# Shaping an antibody interface against a tRNA deaminase

A loop phenylalanine, contacted by all three heavy-chain binding loops of the starting antibody, was the landmark of this site on tRNA(adenine(34)) deaminase from Candidatus Pelagibacterales. Nearby lay a strand rich in aromatic residues and a helix bearing lysines. All structures and binding changes described here were computed predictions, not observations.

Target sequence: MPVSAIIVDPKSKKIIARAHNLSIRNKDPLAHAEILVIRKALKFLNKKRLDGMDIYCSLEPCVMCTSAIAFSQLRNIYFCAEDKASGGLINGPKLGFSKYLKYKFSFYYGFEENKFSKILVDFFKQKRK

Starting antibody Fv: VH: QVQLVQSGAEVKKPGSSVKVSCKASGYTFRRNDIEWVRQAPGQGLEWMGIIRPYNGNADYNQRFKGRVTITADESTSTAYMELSSLRSEDTAVYYCARRPIRTIPAYDLWGQGTLVTVSS VL: DIVMTQTPLSLSVTPGQPASISCRSSQSFLSLILDGHLHWYLQKPGQSPQLLIYEVSKRASGVPDRFSGSGSGTDFTLKISRVEAEDVGVYYCMQSLLEPRTFGQGTKLEIK

Predicted structure:
Amino acid sequence: MPVSAIIVDPKSKKIIARAHNLSIRNKDPLAHAEILVIRKALKFLNKKRLDGMDIYCSLEPCVMCTSAIAFSQLRNIYFCAEDKASGGLINGPKLGFSKYLKYKFSFYYGFEENKFSKILVDFFKQKRK
Amino acid sequence: QVQLVQSGAEVKKPGSSVKVSCKASGYTFRRNDIEWVRQAPGQGLEWMGIIRPYNGNADYNQRFKGRVTITADESTSTAYMELSSLRSEDTAVYYCARRPIRTIPAYDLWGQGTLVTVSS
Amino acid sequence: DIVMTQTPLSLSVTPGQPASISCRSSQSFLSLILDGHLHWYLQKPGQSPQLLIYEVSKRASGVPDRFSGSGSGTDFTLKISRVEAEDVGVYYCMQSLLEPRTFGQGTKLEIK
Repeated sequence: MPVSAIIVDPKSKKIIARAHNLSIRNKDPLAHAEILVIRKALKFLNKKRLDGMDIYCSLEPCVMCTSAIAFSQLRNIYFCAEDKASGGLINGPKLGFSKYLKYKFSFYYGFEENKFSKILVDFFKQKRK
Repeated sequence: QVQLVQSGAEVKKPGSSVKVSCKASGYTFRRNDIEWVRQAPGQGLEWMGIIRPYNGNADYNQRFKGRVTITADESTSTAYMELSSLRSEDTAVYYCARRPIRTIPAYDLWGQGTLVTVSS
Repeated sequence: DIVMTQTPLSLSVTPGQPASISCRSSQSFLSLILDGHLHWYLQKPGQSPQLLIYEVSKRASGVPDRFSGSGSGTDFTLKISRVEAEDVGVYYCMQSLLEPRTFGQGTKLEIK
């Protein structure tokens, strides 16, 4: 199952963007869900930063994606499953605990996949109105 | 054992400052946030702010911005909350609470509370 | 700030009877997101608050199964199926979606 990510405005409760991993389909090793959703959100909002926005991921971000989240100034990272093999936020180099990352974020994990899926369903219900 | 132990009660004059400590034991201090909540006598709970010990980042309730400073010392596993320019309205019990990073923010561990009394 | 409103503010309950406490948020947000950020605490007389229910309906460690939480959208409920003497105290709901975190006014539960 492809890794998925959404960006949410917690004040308005709107899903700003969603994406899933396209690295194989697009033949692009940078086309991770997190990278794609950040680019979509910036374009949709016509902004250079995502201050105050949250990102939800099905899997722990890797080193590349964790760094991109920090540069985008996203507020909170929520993820469902750890990735002990390839993760970079709480595993591997543990960038979530780094004092050297210029922009800080909060992160929370153990968020269940059924809750993540329900957020997508409720987004579709909101779009129908 | 897993606990948060706060410094003792204080009596302060208006215009002064108070610094309350919150010492963590029995868990990995660096990997959990500490948030501060106060309770005026006979009143409800009011959030003051958060410190992330692993990187020193703090955020504050706007109503206290400019008067409150929240810090952490990883070497002693201790968080601090300092409130300046004290007023009689600041008389309250001040709590620290642990917010684990594993779940959506909820406080699964609380300090015993520190009564700060501000009187002339 | 998100205002959390509890009703009732006070309850007096005969032991063994049920109790129900409501919590309503001031803003209409996506119910799933707010639901996951709604928690309940109990403050027993003379004690610090303690986590009772987190993420709307999950019981904290050591909390008896007579406590249950439910709700969605802007409306949430804490239920005690059979009130016992040890349940006396003040119950608070809290939202953790936005900073500042905000609590309900509290509901004082007493035994008749």

Residues are numbered sequentially along each chain, not by an antibody convention. Each mutant was made from the best design so far, called the incumbent.

## 1. Heavy Tyr54 to Phe

Heavy Tyr54, in CDR-H2, rested against the landmark, target Phe97, and against target Phe107 in the strand. Substituting Phe compromised the predicted affinity, so the starting design remained the incumbent. The mutant could not be placed reliably on the target, but the only group removed was a hydroxyl, which suggested that it mattered.

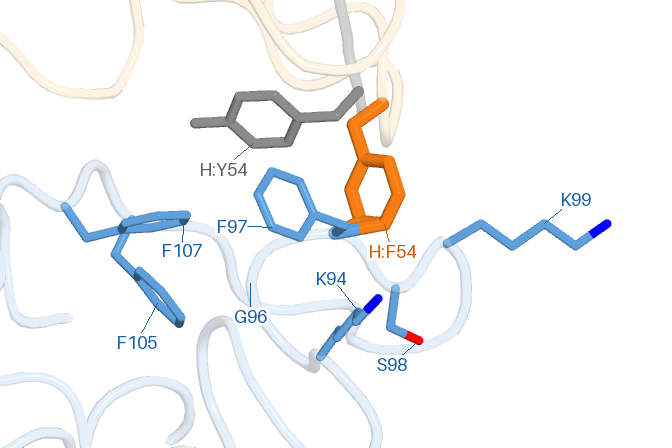
Heavy Tyr54 to Phe near target Phe97 and Phe107, with the old side chain gray, the new one orange and target residues blue. Dashes in these pictures mark polar contacts in a single prediction; the description keeps to bonds found in a majority of the models.

## 2. Heavy Arg52 to Ser

Heavy Arg52, also in CDR-H2, lay against target Ser106 and hydrogen-bonded to it. When Ser took its place, the advantage in predicted binding went to the incumbent. No dependable bound structure emerged, though serine was plausibly too short to reach the same partner.

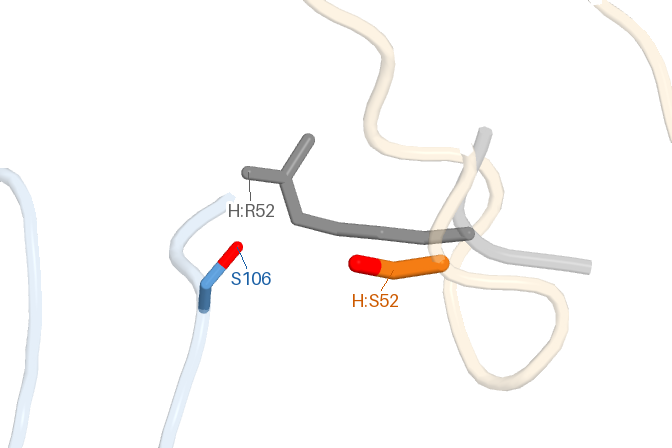
Heavy Arg52 to Ser beside target Ser106.

## 3. Heavy Arg52 to His

The same arginine, with its bond to target Ser106, was changed to His. The modelled interface was far worse than the incumbent's, and the binding geometry was again uncertain. Histidine and serine can both form hydrogen bonds, so arginine's reach or charge was probably what they lacked.

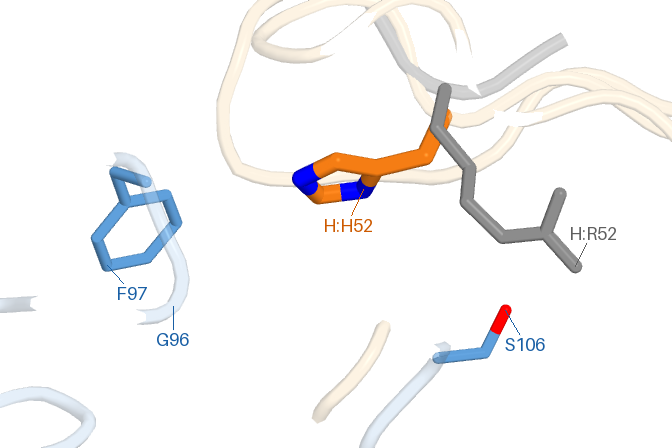
Heavy Arg52 to His near target Gly96, Phe97 and Ser106.

## 4. Light Leu32 to Ser

Light Leu32, in CDR-L1, touched Ile119 on the target helix. Judged against the incumbent, the Ser mutant's predicted hold was firmer, and it became the new incumbent. The serine contacted target Lys118 instead. A small polar group may have suited this charged stretch of helix better than a bulky hydrocarbon.

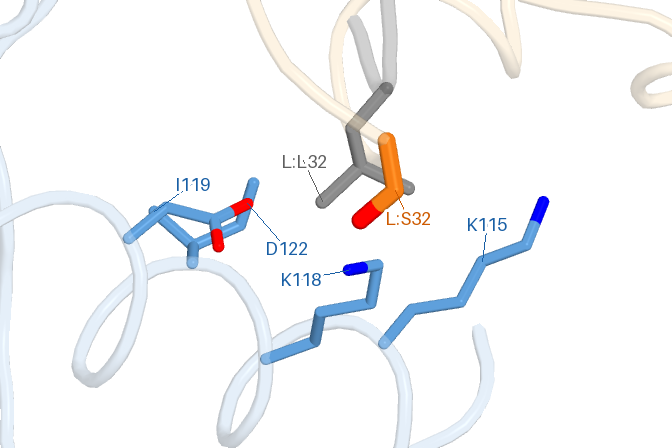
Light Leu32 to Ser near target Lys115, Lys118, Ile119 and Asp122.

## 5. Heavy Tyr54 to Val

In the new incumbent, heavy Tyr54 touched target Phe97 and Phe107 and also hydrogen-bonded to the latter's backbone. Introducing Val lowered the computed affinity, and the substitution was dropped. Valine reached only target Phe97, presumably being too short to span loop and strand.

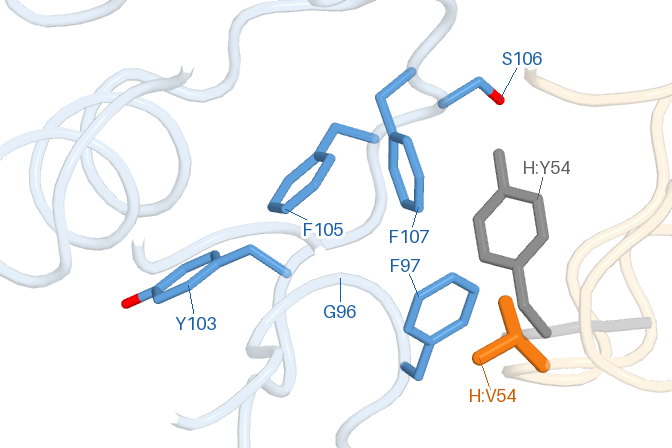
Heavy Tyr54 to Val near target Phe97, Phe105 and Phe107.

## 6. Light Ile33 to Val

Light Ile33, in CDR-L1, nestled against target Tyr56 and Ile119. Between the Val mutant and the incumbent, predicted binding favored the incumbent. Valine kept both partners and added target Lys115, while heavy Asn55 gained a backbone hydrogen bond to target Lys104. These contacts did not explain the decline.

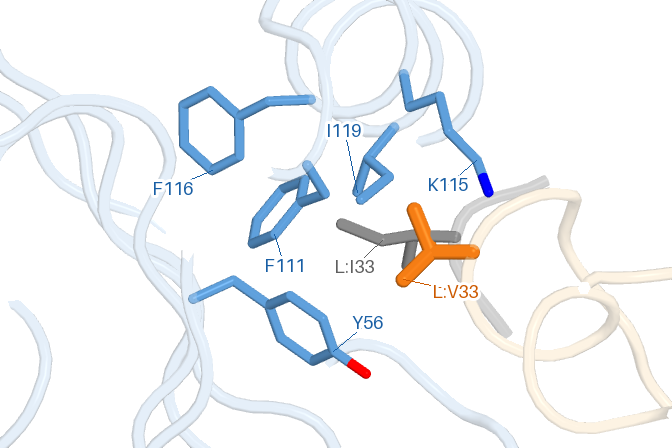
Light Ile33 to Val among target Tyr56, Phe111, Lys115 and Ile119.

## 7. Heavy Arg31 to Val

Heavy Arg31, in CDR-H1, leaned on target Phe97. With Val there, the interface was predicted to be worse, and the incumbent stood. Valine still touched the ring, leaving the cause unclear, although a long, flexible arginine may have covered it better.

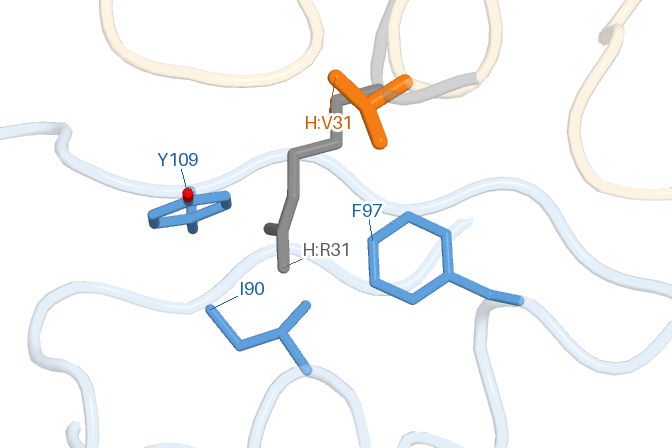
Heavy Arg31 to Val near target Ile90, Phe97 and Tyr109.

## 8. Heavy Thr103 to Gly

Heavy Thr103, in CDR-H3, formed a backbone-to-backbone hydrogen bond with target Tyr109. The Gly mutant's modelled grip was firmer than the incumbent's, and the substitution was carried forward. The bond, which needed no side chain, survived, while a salt bridge between light Glu55 and target Lys115 disappeared. No new contact accounted for the gain; perhaps glycine's flexibility let the loop meet the strand with less strain.

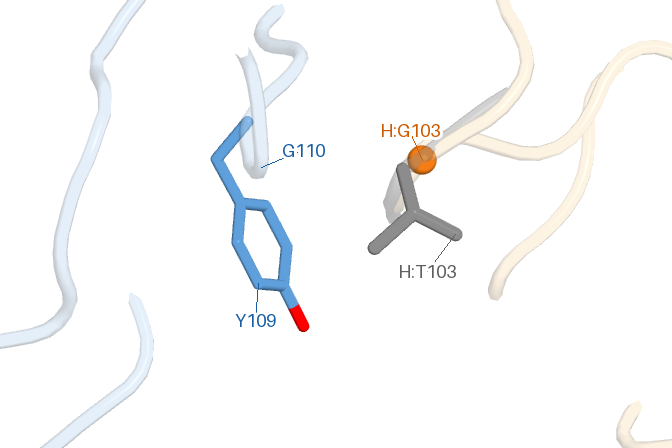
Heavy Thr103 to Gly beside target Tyr109 and Gly110.

## 9. Heavy Asn55 to Asp

Heavy Asn55, in CDR-H2, contacted target Tyr103 and hydrogen-bonded to the backbone of target Phe105. Introducing Asp weakened the expected affinity, so Asn stayed. Aspartate merely grazed target Lys99 and Lys104. Heavy Arg52 picked up a bond to the target Phe105 backbone, but heavy Asp33 lost its packing against target Tyr108. A likely reason was that asparagine's amide can donate a hydrogen bond, whereas a carboxylate cannot.

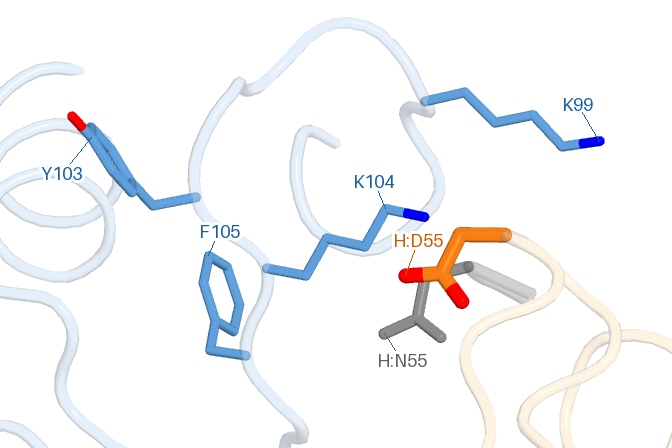
Heavy Asn55 to Asp near target Lys99, Tyr103, Lys104 and Phe105.

## 10. Heavy Arg99 to Trp and light Ser32 to Arg

Heavy Arg99, in CDR-H3, lay against target Tyr108, while light Ser32 now only brushed target Lys115 and Ile119. With Trp and Arg in their respective places, the advantage in computed binding stayed with the incumbent.

Tryptophan still met target Tyr108, but the new arginine found no stable partner. Light His37 lost contact with target Tyr78, and heavy Asn57 gained contact with target Lys104. A positive charge near the helix lysines may have been unwelcome, but neither substitution was tested alone.

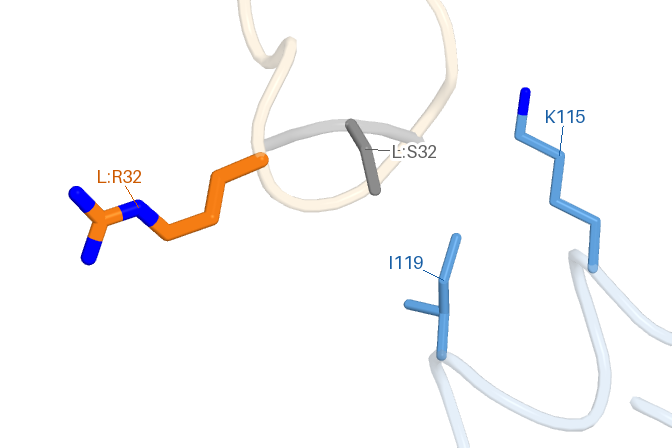
Light Ser32 to Arg near target Lys115 and Ile119.

## 11. Heavy Arg30 to Leu and heavy Asp33 to Glu

In CDR-H1, heavy Arg30 touched target Phe97 and hydrogen-bonded to its backbone, while heavy Asp33 touched and hydrogen-bonded to target Tyr108. The double mutant was predicted to bind better than the incumbent and replaced it.

Leucine only skimmed target Phe97, whereas glutamate preserved both interactions with target Tyr108. The longer acid might have reached its partner more comfortably, but the contacts showed no gain, and the credit could not be divided.

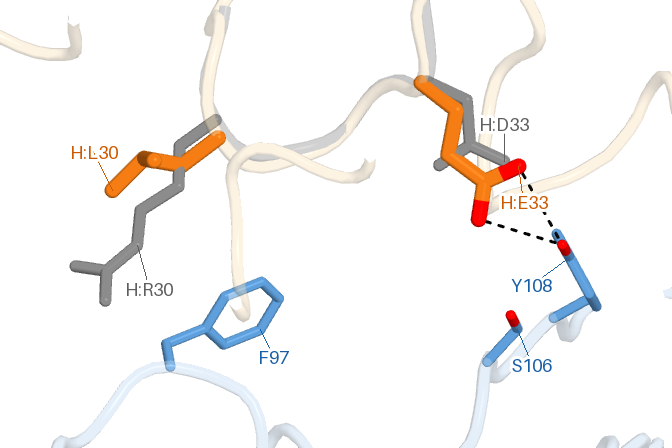
Heavy Arg30 to Leu and heavy Asp33 to Glu near target Phe97, Ser106 and Tyr108.

## 12. Light Leu30 to Tyr and light Ser32 to Gln

In CDR-L1, light Leu30 rested on target Lys13 and light Ser32 on target Lys118. With Tyr and Gln substituted, the predicted hold was looser than the incumbent's, and neither was kept. Tyrosine made only glancing contact with target Lys13 and Gln126, while glutamine retained target Lys118. Poorer packing at the first position or extra bulk at the second could have been responsible.

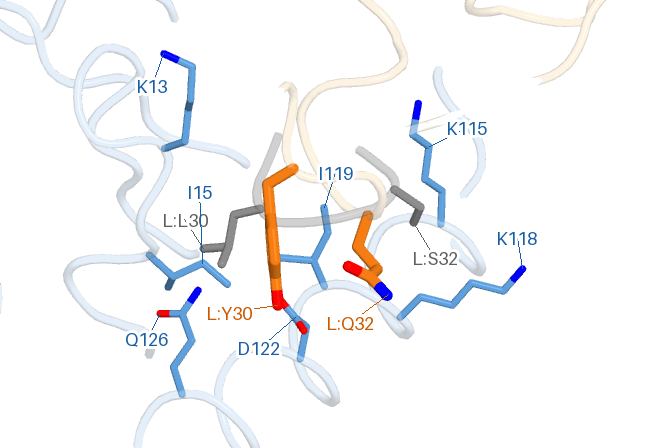
Light Leu30 to Tyr and light Ser32 to Gln near target Lys13, Lys118 and Gln126.

## 13. Heavy Tyr54 to Leu and light Leu30 to Ile

Heavy Tyr54 still bridged target Phe97 and Phe107, bonding to the latter's backbone, and light Leu30 still met target Lys13. Introduced together, the substitutions severely compromised the predicted affinity and were discarded.

Heavy Leu54 kept only target Phe97, and neighboring heavy Asn55 lost target Tyr103. Light Ile30 touched target Lys13 and Lys14. The earlier tyrosine mutants made its removal the likelier cause, although the light-chain substitution may have contributed.

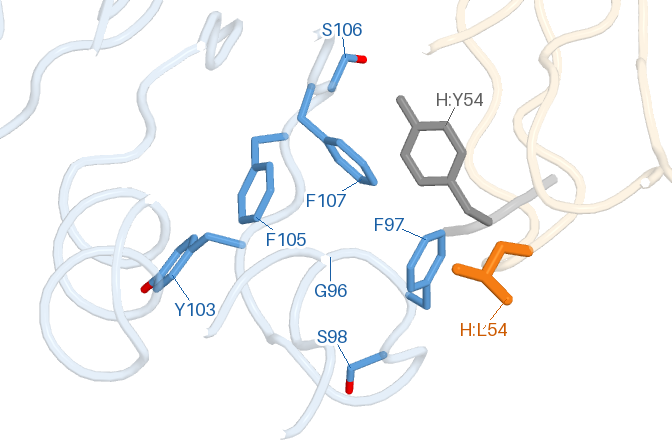
Heavy Tyr54 to Leu near target Phe97, Tyr103 and Phe107.

## 14. Heavy Glu33 to Tyr and heavy Arg99 to Phe

Heavy Glu33 and heavy Arg99 both pressed against target Tyr108, the glutamate also hydrogen-bonding to it. In predicted binding, the doubly aromatic mutant roughly tied with the incumbent, which was retained.

Both rings met target Tyr108, and heavy Tyr33 also touched target Ser106 and bonded to the backbone of target Phe107. Heavy Tyr54 lost its own bond to that backbone. Heavy Asn55 exchanged target Tyr103 and Phe105 for target Lys99, and heavy Asn57 gained packing against target Lys104. Gains and losses apparently cancelled.

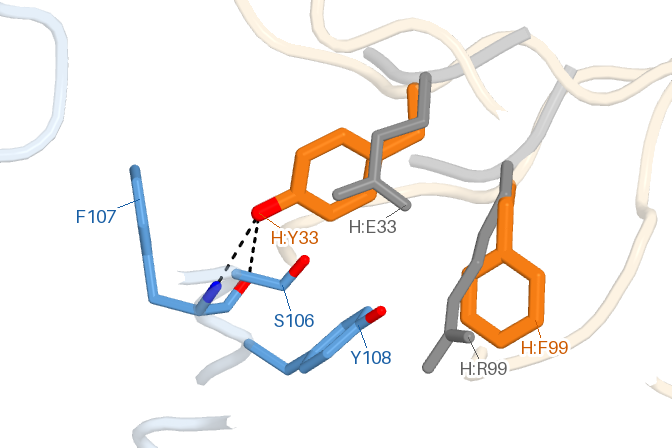
Heavy Glu33 to Tyr and heavy Arg99 to Phe near target Ser106, Phe107 and Tyr108.

## The resulting design

The best design was mutant 11, which carried light Leu32 to Ser, heavy Thr103 to Gly, heavy Arg30 to Leu and heavy Asp33 to Glu. Its predicted binding was far better than the starting design's, and its interface was modelled with confidence.

Final sequence: VH: QVQLVQSGAEVKKPGSSVKVSCKASGYTFLRNEIEWVRQAPGQGLEWMGIIRPYNGNADYNQRFKGRVTITADESTSTAYMELSSLRSEDTAVYYCARRPIRGIPAYDLWGQGTLVTVSS VL: DIVMTQTPLSLSVTPGQPASISCRSSQSFLSSILDGHLHWYLQKPGQSPQLLIYEVSKRASGVPDRFSGSGSGTDFTLKISRVEAEDVGVYYCMQSLLEPRTFGQGTKLEIK

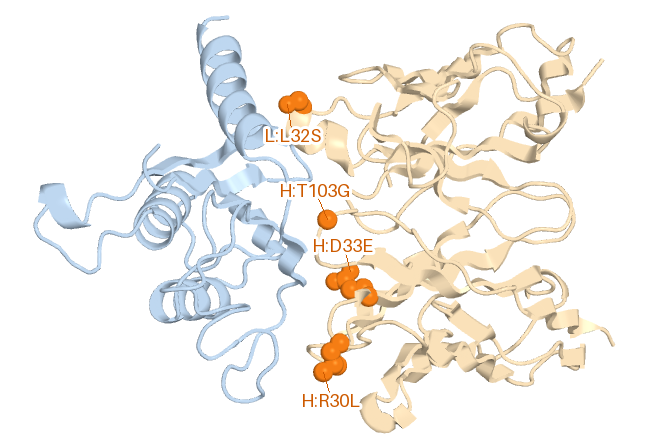
The whole final complex, with the target pale blue, the binder pale orange and side chains that differ from the start as orange spheres.

## What the target wanted from a binder

The predictions favored a heavy chain that engaged target Phe97 and the strand from Ser106 to Tyr109 through both packing and hydrogen bonds. On that chain they preferred tyrosine's ring and hydroxyl at 54, long arginines at 31 and 52, and a neutral amide at 55. Heavy Ile101, never varied, lay against the aromatic cluster and joined heavy Gly103 in bonding to the target Tyr109 backbone. Heavy Leu30 and Glu33 were favored as a pair, and aromatics at heavy 33 and 99 were tolerated together.

On the light chain, the predictions favored a small polar serine at 32 and the full bulk of isoleucine at 33. Light Leu30 stayed against target Lys13, though its replacements were tested only in double mutants.

The substitutions to avoid, on these predictions, were shorter residues at heavy 31 or 52, purely hydrophobic ones at heavy 54, an acid at heavy 55 and, more tentatively, large side chains at light 32.